# Fitting a minibinder to the helical face of an LprI-domain protein

The binder covers a largely helical surface where hydrophobic side chains lie among charged ones. This surface belongs to the lysozyme inhibitor LprI N-terminal domain-containing protein of Methyloceanibacter methanicus.

Target sequence: MLIVAWLLSLSVLSANADPEDGPDRLEAANKVIKKKSEELRTRCLENPDIYLPSDAPDYLQGELYERFCWCYGVNSARMGMAELIRKGADGVKSVRTADRYAHAKCYQQAVELGKQQ

Starting minibinder, 66 residues: MTLREVMAVIVLSIYSKQGKLTDDELDKIENAARALEKNPTPEVKKKVKKFFKKNYPDVKDLVDLL

The two are predicted to dock like this:
């Protein structure tokens, strides 16, 4: 049991895959992360004036902007879930921090990629 | 899923649907999660479920997993 937790760090992590914890629970967690990643990505794609800082380079559009939004959605959802699992209630506010970090990291990567083109 | 995992799914789903949560909303969600962590009795579960269903009806089906 490994994989979402696993692939996505939700896993995780349990050797005793008891019947109570079966694949249905892991599948549900994976589906939630995937769905939230897609929702965040869609909101990003639909709202560039919210997700791009005012000093963003002009080349951050089209395919490069789409890659930024994909990066952002996946990383925000994964890291937010990881913080909530790891910290419990103390992770609730970390969801916002994870979102800000995912945005900043993915923005920086997109800026750097655009410089190489 | 464990109780912590269910709560994590609920909170992430709320955030994803709204896109942001105010400091007041985050405080109230944190307080609900903490109450359940401290004392996971049927009575506290019932109160926490009521809070989420009232304030975040879009995650009602997830809240039923608590």
């Amino acid at each position: 049991m490994l994989i979402v937790a696993w692939l996505l760090s939700l896993s995780v992590l349990s050797a005793n895959a008891d019947p109570e914890d079966g694949p249905d629970r892991l599948e549900a967690a994976n589906k939630v992360i995937k769905k939230k990643s897609e929702e965040l990505r869609t909101r990003c794609l639909e709202n560039p004036d919210i997700y791009l800082p005012s000093d963003a380079p002009d080349y951050l559009q089209g395919e490069l902007y789409e890659r930024f939004c994909w990066c952002y959605g996946v990383n925000s959802a994964r890291m937010g879930m990881a913080e909530l699992i790891r910290k419990g209630a103390d992770g609730v506010k970390s969801v916002r921090t994870a979102d800000r970090y995912a945005h900043a990291k993915c923005y920086q990567q997109a800026v750097e990629l655009g410089k190489q083109q | 899923m464990t109780l912590r995992e269910v709560m994590a799914v609920i909170v992430l789903s709320i955030y994803s649907k709204q896109g942001k949560l105010t400091d007041d909303e985050l405080d109230k969600i944190e307080n609900a999660a903490r109450a359940l962590e401290k004392n996971p009795t049927p009575e506290v579960k019932k109160k926490v479920k009521k809070f989420f269903k009232k304030n975040y009806p879009d995650v009602k089906d997830l809240v039923d997993l608590l």

All complexes here are models, and the binding outcomes are predicted from them, not measured. Each mutant is made from and compared with the working design, the best binder so far.

## Glu37→Lys

What does reversing this charge in helix 2 do?

Result: Computed binding goes down. Glu37 rests against target Gly88 and Ala89 and hydrogen-bonds to the Ala89 backbone. Lysine finds no steady partner, plausibly because it cannot accept that bond.

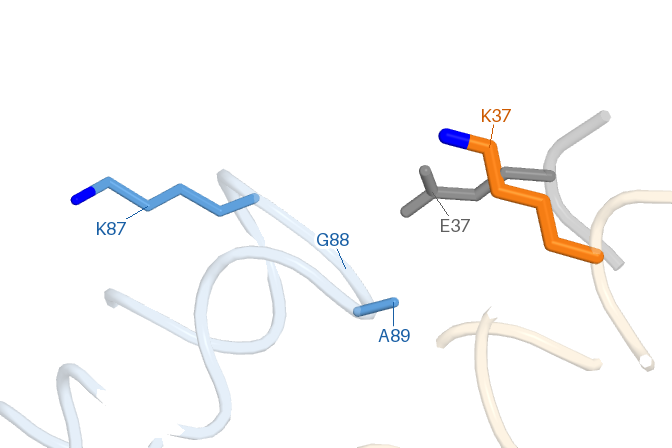
Glu37→Lys near target Gly88 and Ala89, with the old side chain gray, the new one orange and target residues blue. Throughout, dashed lines are the polar contacts of just the one model drawn; a bond that most other predictions lack is treated as absent in the text.

## Ala8→Ile + Ile29→Val + Ala33→Lys

What if two alanines grow while an isoleucine shrinks?

Result: The mutant scores far below the working design and cannot be placed reliably. The original residues touch target Leu84, Ile85, Ala89 and Val92. Crowding is possible, but no substitution can be singled out.

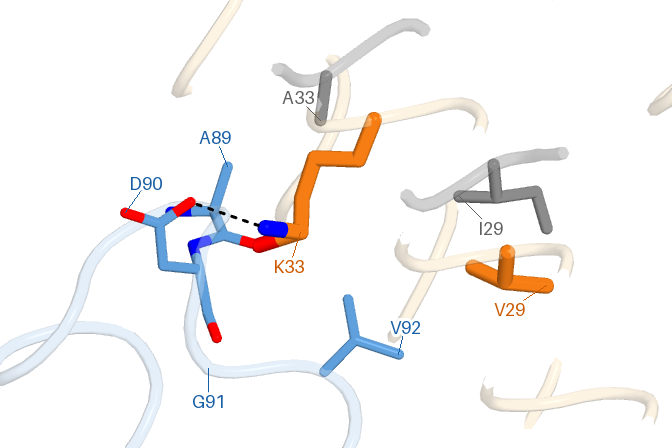
Ala33→Lys and Ile29→Val beside target Ala89, Asp90 and Val92.

## Arg34→Lys

Does the choice of positive side chain matter here in helix 2?

Result: The modelled interface improves, and Lys34 enters the working design. It keeps arginine's contact with target Ala89 but loses the salt bridge to Asp90, while binder Glu30 gains packing against target Lys93. These contacts do not clearly explain the gain.

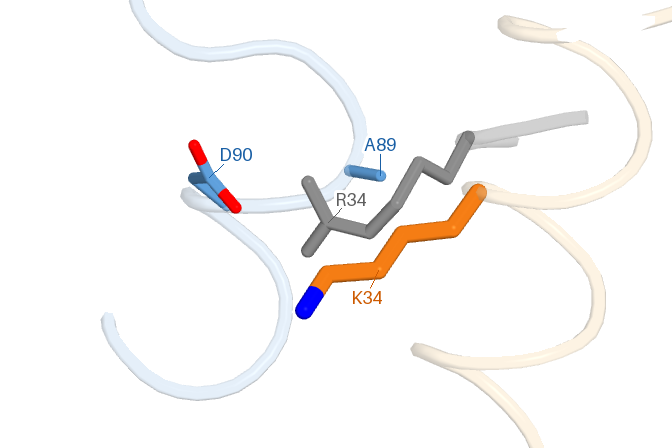
Arg34→Lys beside target Ala89 and Asp90.

## Arg4→His

Can histidine stand in for arginine early in helix 1?

Result: Computed binding falls. Arg4 hydrogen-bonds to the target backbone at Ile85 and Arg86 and touches Gly88. Histidine bonds to Leu84 and Ile85 and misses Gly88, while binder Glu5 and Ala8 lose target Ile85. Arginine's reach may help seat the helix.

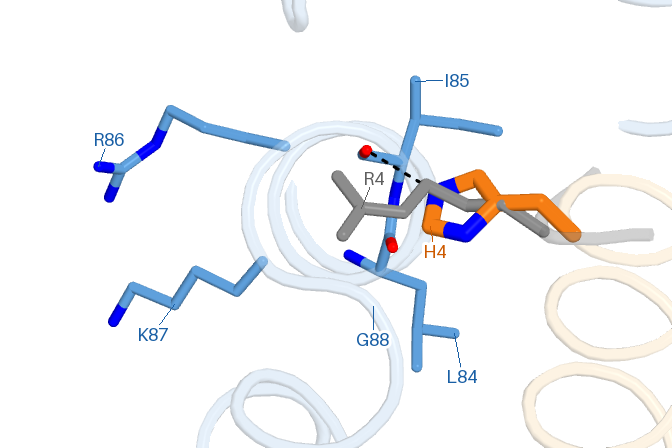
Arg4→His along target Leu84 to Gly88.

## Ser13→Asn + Leu21→Val + Glu37→Lys

How do substitutions across two helices and their connecting loop fare?

Result: The modelled interface deteriorates sharply, leaving no dependable placement. Ser13 had hydrogen-bonded to target Lys36, and Leu21 only grazed target Arg96. Glu37→Lys is unfavorable alone in the starting design, but its share here is unknown.

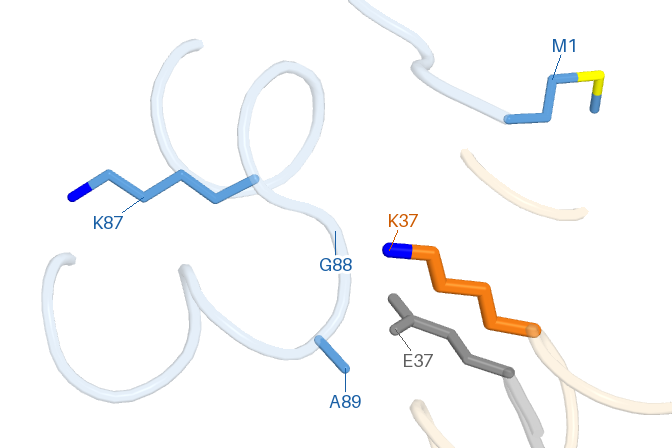
Glu37→Lys near target Lys87, Gly88 and Ala89.

## Leu26→Ile

What follows from moving a side-chain branch in helix 2?

Result: This mutant scores below the working design. Isoleucine keeps leucine's contact with target Arg96 and adds Lys93. Binder Tyr15, meanwhile, trades packing against target Asp99 for a hydrogen bond to the Val92 backbone, so the cost may be indirect.

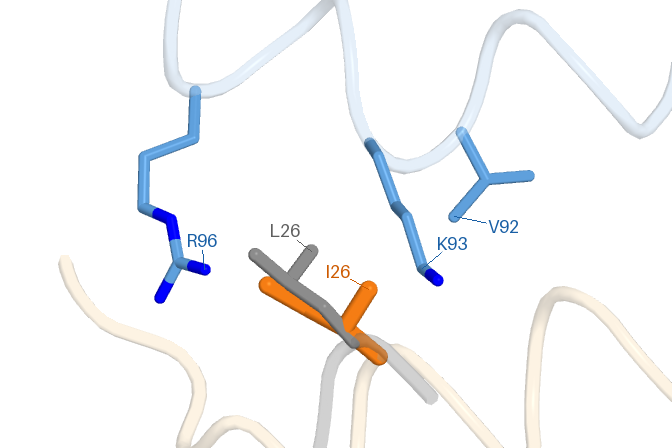
Leu26→Ile among target Val92, Lys93 and Arg96.

## Asp27→Arg

What happens when this helix 2 acid becomes a base?

Result: Computed binding is about level, and Asp27 stays. Its salt bridge to target Lys93 disappears, and arginine finds no lasting contact. New contacts from binder Leu21 and Leu26 to target Arg96 and Val92, respectively, may compensate.

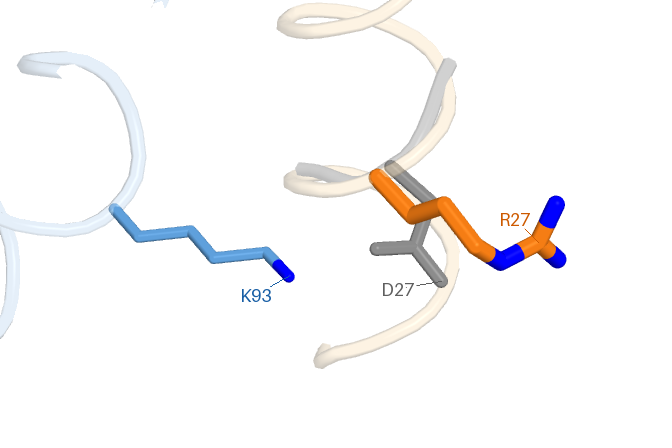
Asp27→Arg near target Lys93.

## Ile29→Thr + Glu30→Pro + Glu37→Met

How does helix 2 respond to these three substitutions?

Result: Computed binding drops steeply, and the binder's position becomes uncertain. The original residues pack against target Val92, pair with Lys93 and bond to the Ala89 backbone. Proline may distort the helix, though its effect is not isolated.

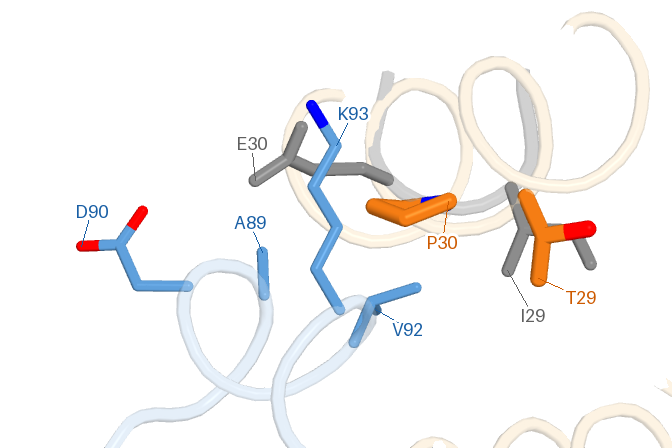
Glu30→Pro and Ile29→Thr, overlaid on the earlier design's pose, near target Val92 and Lys93.

## Glu5→Lys + Val11→Ala + Glu37→Asp

What does a charge reversal do alongside two shorter side chains?

Result: The mutant scores far below the working design, with no convincing arrangement on the target. Lysine could repel target Arg25, formerly a salt-bridge partner, while alanine offers less than valine to target Leu84 and Val92. Aspartate may fall short of the target backbone at Ala89.

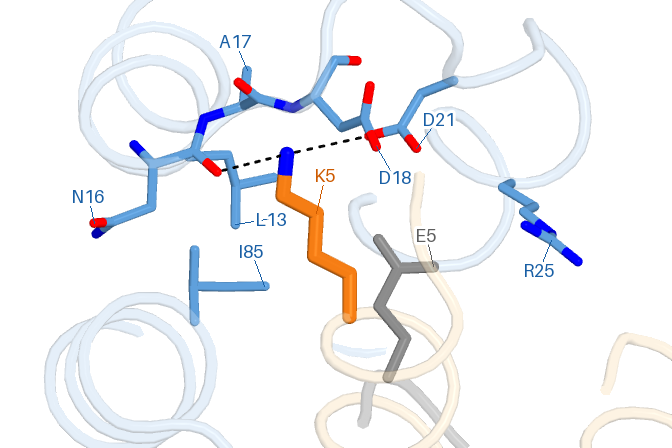
Glu5→Lys near target Arg25 and Ile85.

## Ala8→Val

What comes of a slightly larger hydrophobic residue in helix 1?

Result: The modelled interface deteriorates greatly. Alanine sits against target Leu84 and Ile85, whereas valine meets Met81 and Leu84. Binder Arg4 and Glu5 also lose packing against target Ile85, suggesting that the extra bulk displaces the helix.

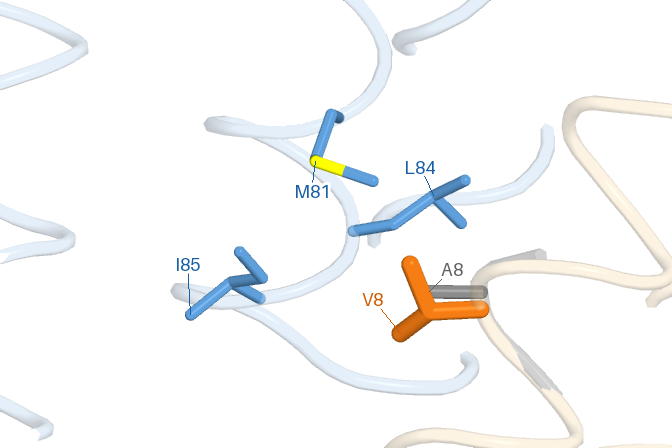
Ala8→Val beside target Met81, Leu84 and Ile85.

## Val6→Ile + Ala33→Gln + Leu62→Ile

How do two conservative swaps combine with a longer polar residue?

Result: Computed binding goes up, and all three join the working design. Gln33 touches target Ala89, as alanine did, while positions 6 and 62 have no steady target contact before or after. Binder Tyr15 gains target Leu40 and binder Leu26 gains target Val92, although some other packing is lost. The credit cannot be divided.

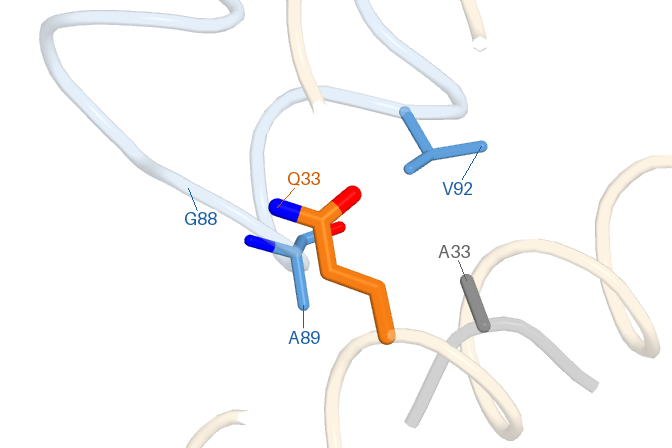
Ala33→Gln beside target Gly88, Ala89 and Val92.

## Arg4→Ser + Ala8→Trp + Val9→Pro

What does reshaping the start of helix 1 do?

Result: Computed binding goes far down, and no trustworthy pose emerges. Serine lacks arginine's reach to the target backbone, tryptophan probably crowds target Leu84 and Ile85, and proline may bend the helix.

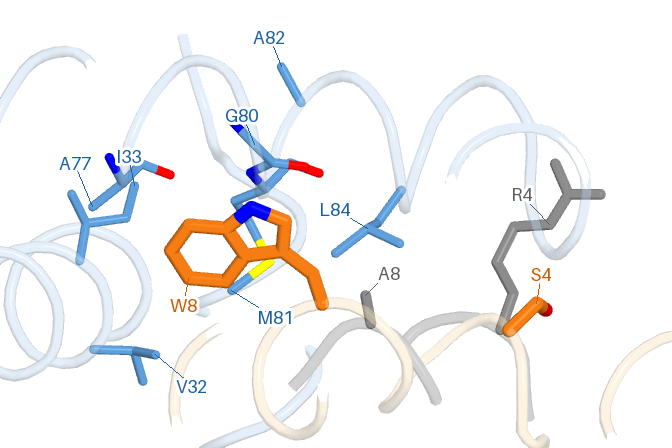
Ala8→Trp and Arg4→Ser, overlaid on the earlier design's pose, with target Val32, Met81 and Leu84.

## Tyr15→Lys + Glu30→Ser + Lys34→Arg

What if the binder becomes more positive?

Result: The mutant scores about even with the working design and is not kept. Lys15 retains tyrosine's packing against target Val95 and Asp99, loses Leu40, and adds a salt bridge to Asp99 and a hydrogen bond to Tyr72. Ser30 gives up glutamate's pairing with target Lys93, while Arg34 pairs with target Asp90. Gains and losses may cancel.

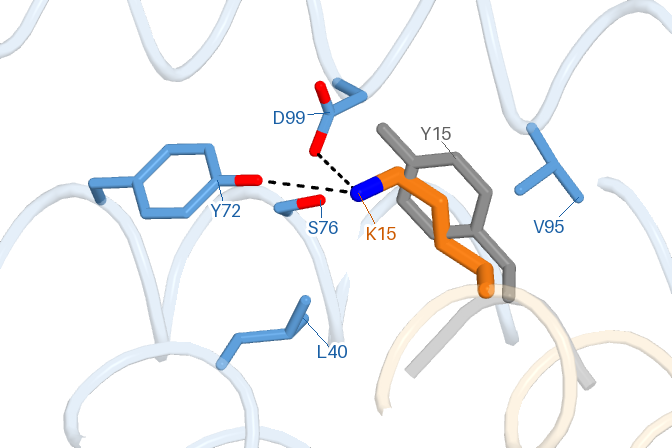
Tyr15→Lys among target Leu40, Tyr72, Val95 and Asp99.

## Leu26→Ala

What does trimming this helix 2 side chain do?

Result: The modelled interface deteriorates. Leucine spans target Val92, Lys93 and Arg96, but alanine reaches only Lys93. Binder Glu30 and Lys17 also lose salt bridges, which a new one from Lys34 apparently does not offset.

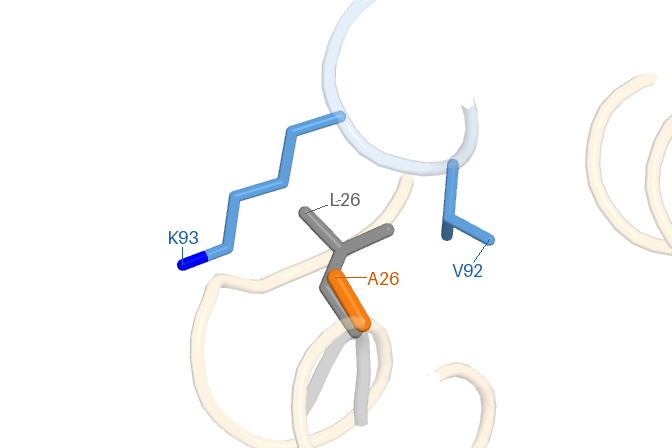
Leu26→Ala near target Val92 and Lys93, with the old binder overlaid on the new pose.

## Glu5→Met + Ala8→Leu + Leu12→Ala

How does redistributing bulk along helix 1 fare?

Result: It scores far below the working design, with no reliable placement. Leucine enters the apparently tight site beside target Leu84 and Ile85, while position 12 loses the side chain that met target Lys36 and Met81. Either could contribute, as could replacing Glu5 beside target Ile85.

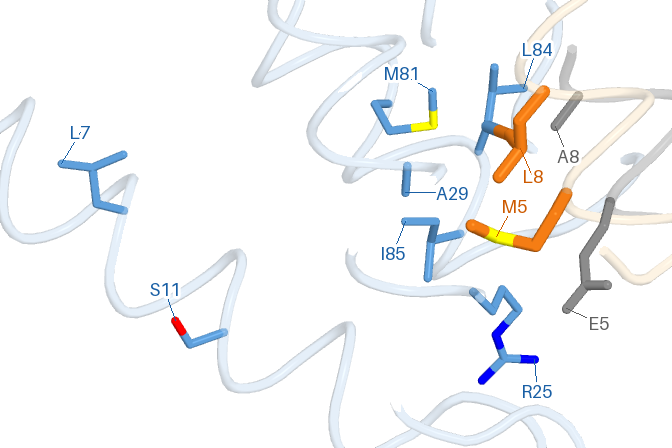
Glu5→Met and Ala8→Leu near target Arg25, Met81, Leu84 and Ile85.

## Tyr15→Phe + Leu26→Ala + Leu65→Lys

What happens when a hydroxyl is removed and two leucines are replaced?

Result: Computed binding rises, and all three enter the working design. Phe15 loses the hydrogen bond to target Asp99 but still lies against Leu40, Val95 and Asp99. Ala26 again touches only target Lys93, and position 65, in helix 4, still has no steady target contact. Binder Leu21 gains packing against target Arg96, and binder Lys34 pairs with target Asp90. Since Leu26→Ala alone is unfavorable, one or both companions presumably outweigh or alter its effect.

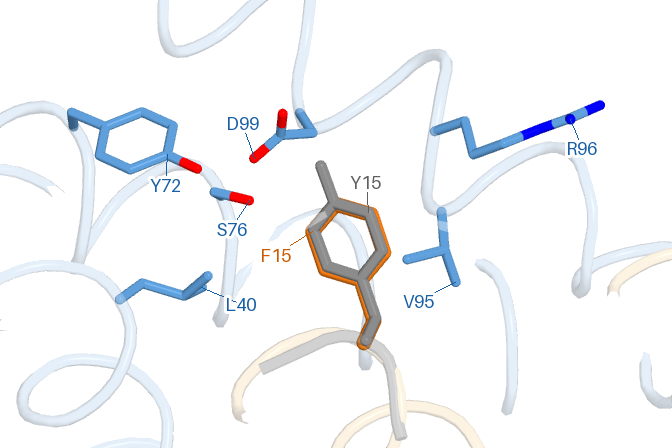
Tyr15→Phe among target Leu40, Val95 and Asp99.

## Phe15→Tyr + Lys17→Gly + Glu37→Leu

What if tyrosine returns while two charges go?

Result: The modelled interface deteriorates markedly. Tyr15 regains its bond to target Asp99 but leaves Leu40. Gly17 loses lysine's links to target Glu39 and Arg43, and Leu37 merely brushes target Ala89 where glutamate made a hydrogen bond. Any of these losses may matter.

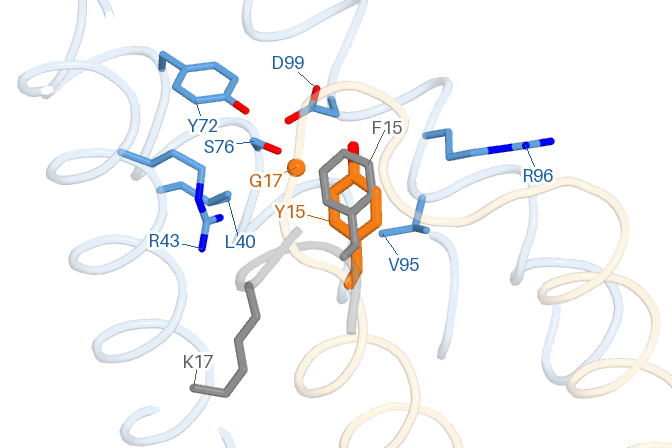
Phe15→Tyr and Lys17→Gly near target Leu40, Arg43 and Asp99.

## Phe15→Leu

How does an aliphatic side chain compare with this helix 1 ring?

Result: Computed binding falls a long way. Leucine keeps target Val95 but loses Leu40 and Asp99, suggesting that hydrophobicity without sufficient reach is inadequate here.

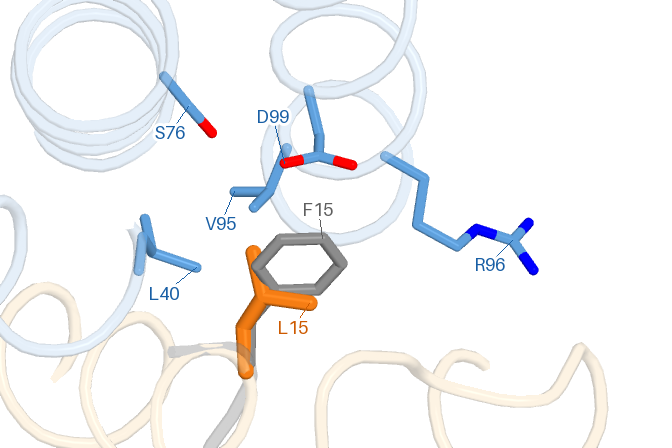
Phe15→Leu among target Leu40, Val95 and Asp99.

## Glu5→Ile + Phe15→Asp + Leu21→Asp

What follows from removing one acid and adding two?

Result: The mutant scores far below the working design. Asp15 abandons the ring's site and pairs with target Arg43, close to the like-charged Glu39. Ile5 loses the salt bridge to target Arg25, and Asp21 only skims target Arg96. The new pairing apparently cannot repay these losses.

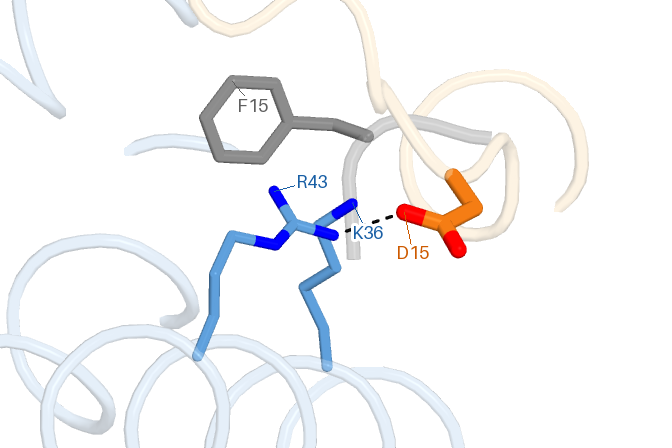
Phe15→Asp near target Lys36 and Arg43, with the old binder overlaid on the new pose.

## The final design and what the target wants

The best design carries Val6→Ile + Tyr15→Phe + Leu26→Ala + Ala33→Gln + Arg34→Lys + Leu62→Ile + Leu65→Lys. It scores far above the start, with a confidently predicted interface.

Final sequence: MTLREIMAVIVLSIFSKQGKLTDDEADKIENAQKALEKNPTPEVKKKVKKFFKKNYPDVKDIVDKL

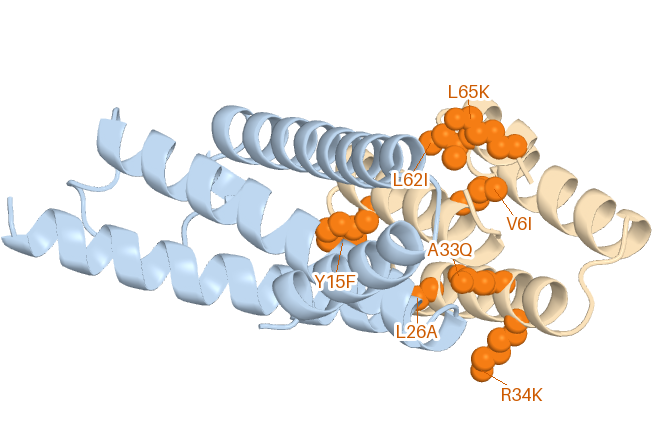
The final complex, with the target pale blue, the binder pale orange and side chains that differ from the start as orange spheres.

The predictions favor a helix 1 with small Ala8 against target Leu84 and Ile85, long Arg4 reaching the target backbone, and hydrophobic Val11 and Leu12 alongside, though neither of those two is tested alone. Position 15 appears to need enough reach to span target Val95 and Asp99, which phenylalanine, tyrosine and lysine all provide.

On helix 2, they favor Glu37 bonding to the backbone of target Ala89, and lysine over arginine at position 34. Binder Ile29 and Glu30 cover target Val92, while the salt bridge from binder Asp27 seems dispensable and the preference at position 26 may depend on context. The models argue against extra bulk at position 8, leucine at 15 and lysine at 37 and, from combined substitutions only, against aspartate at 15 or proline within either helix.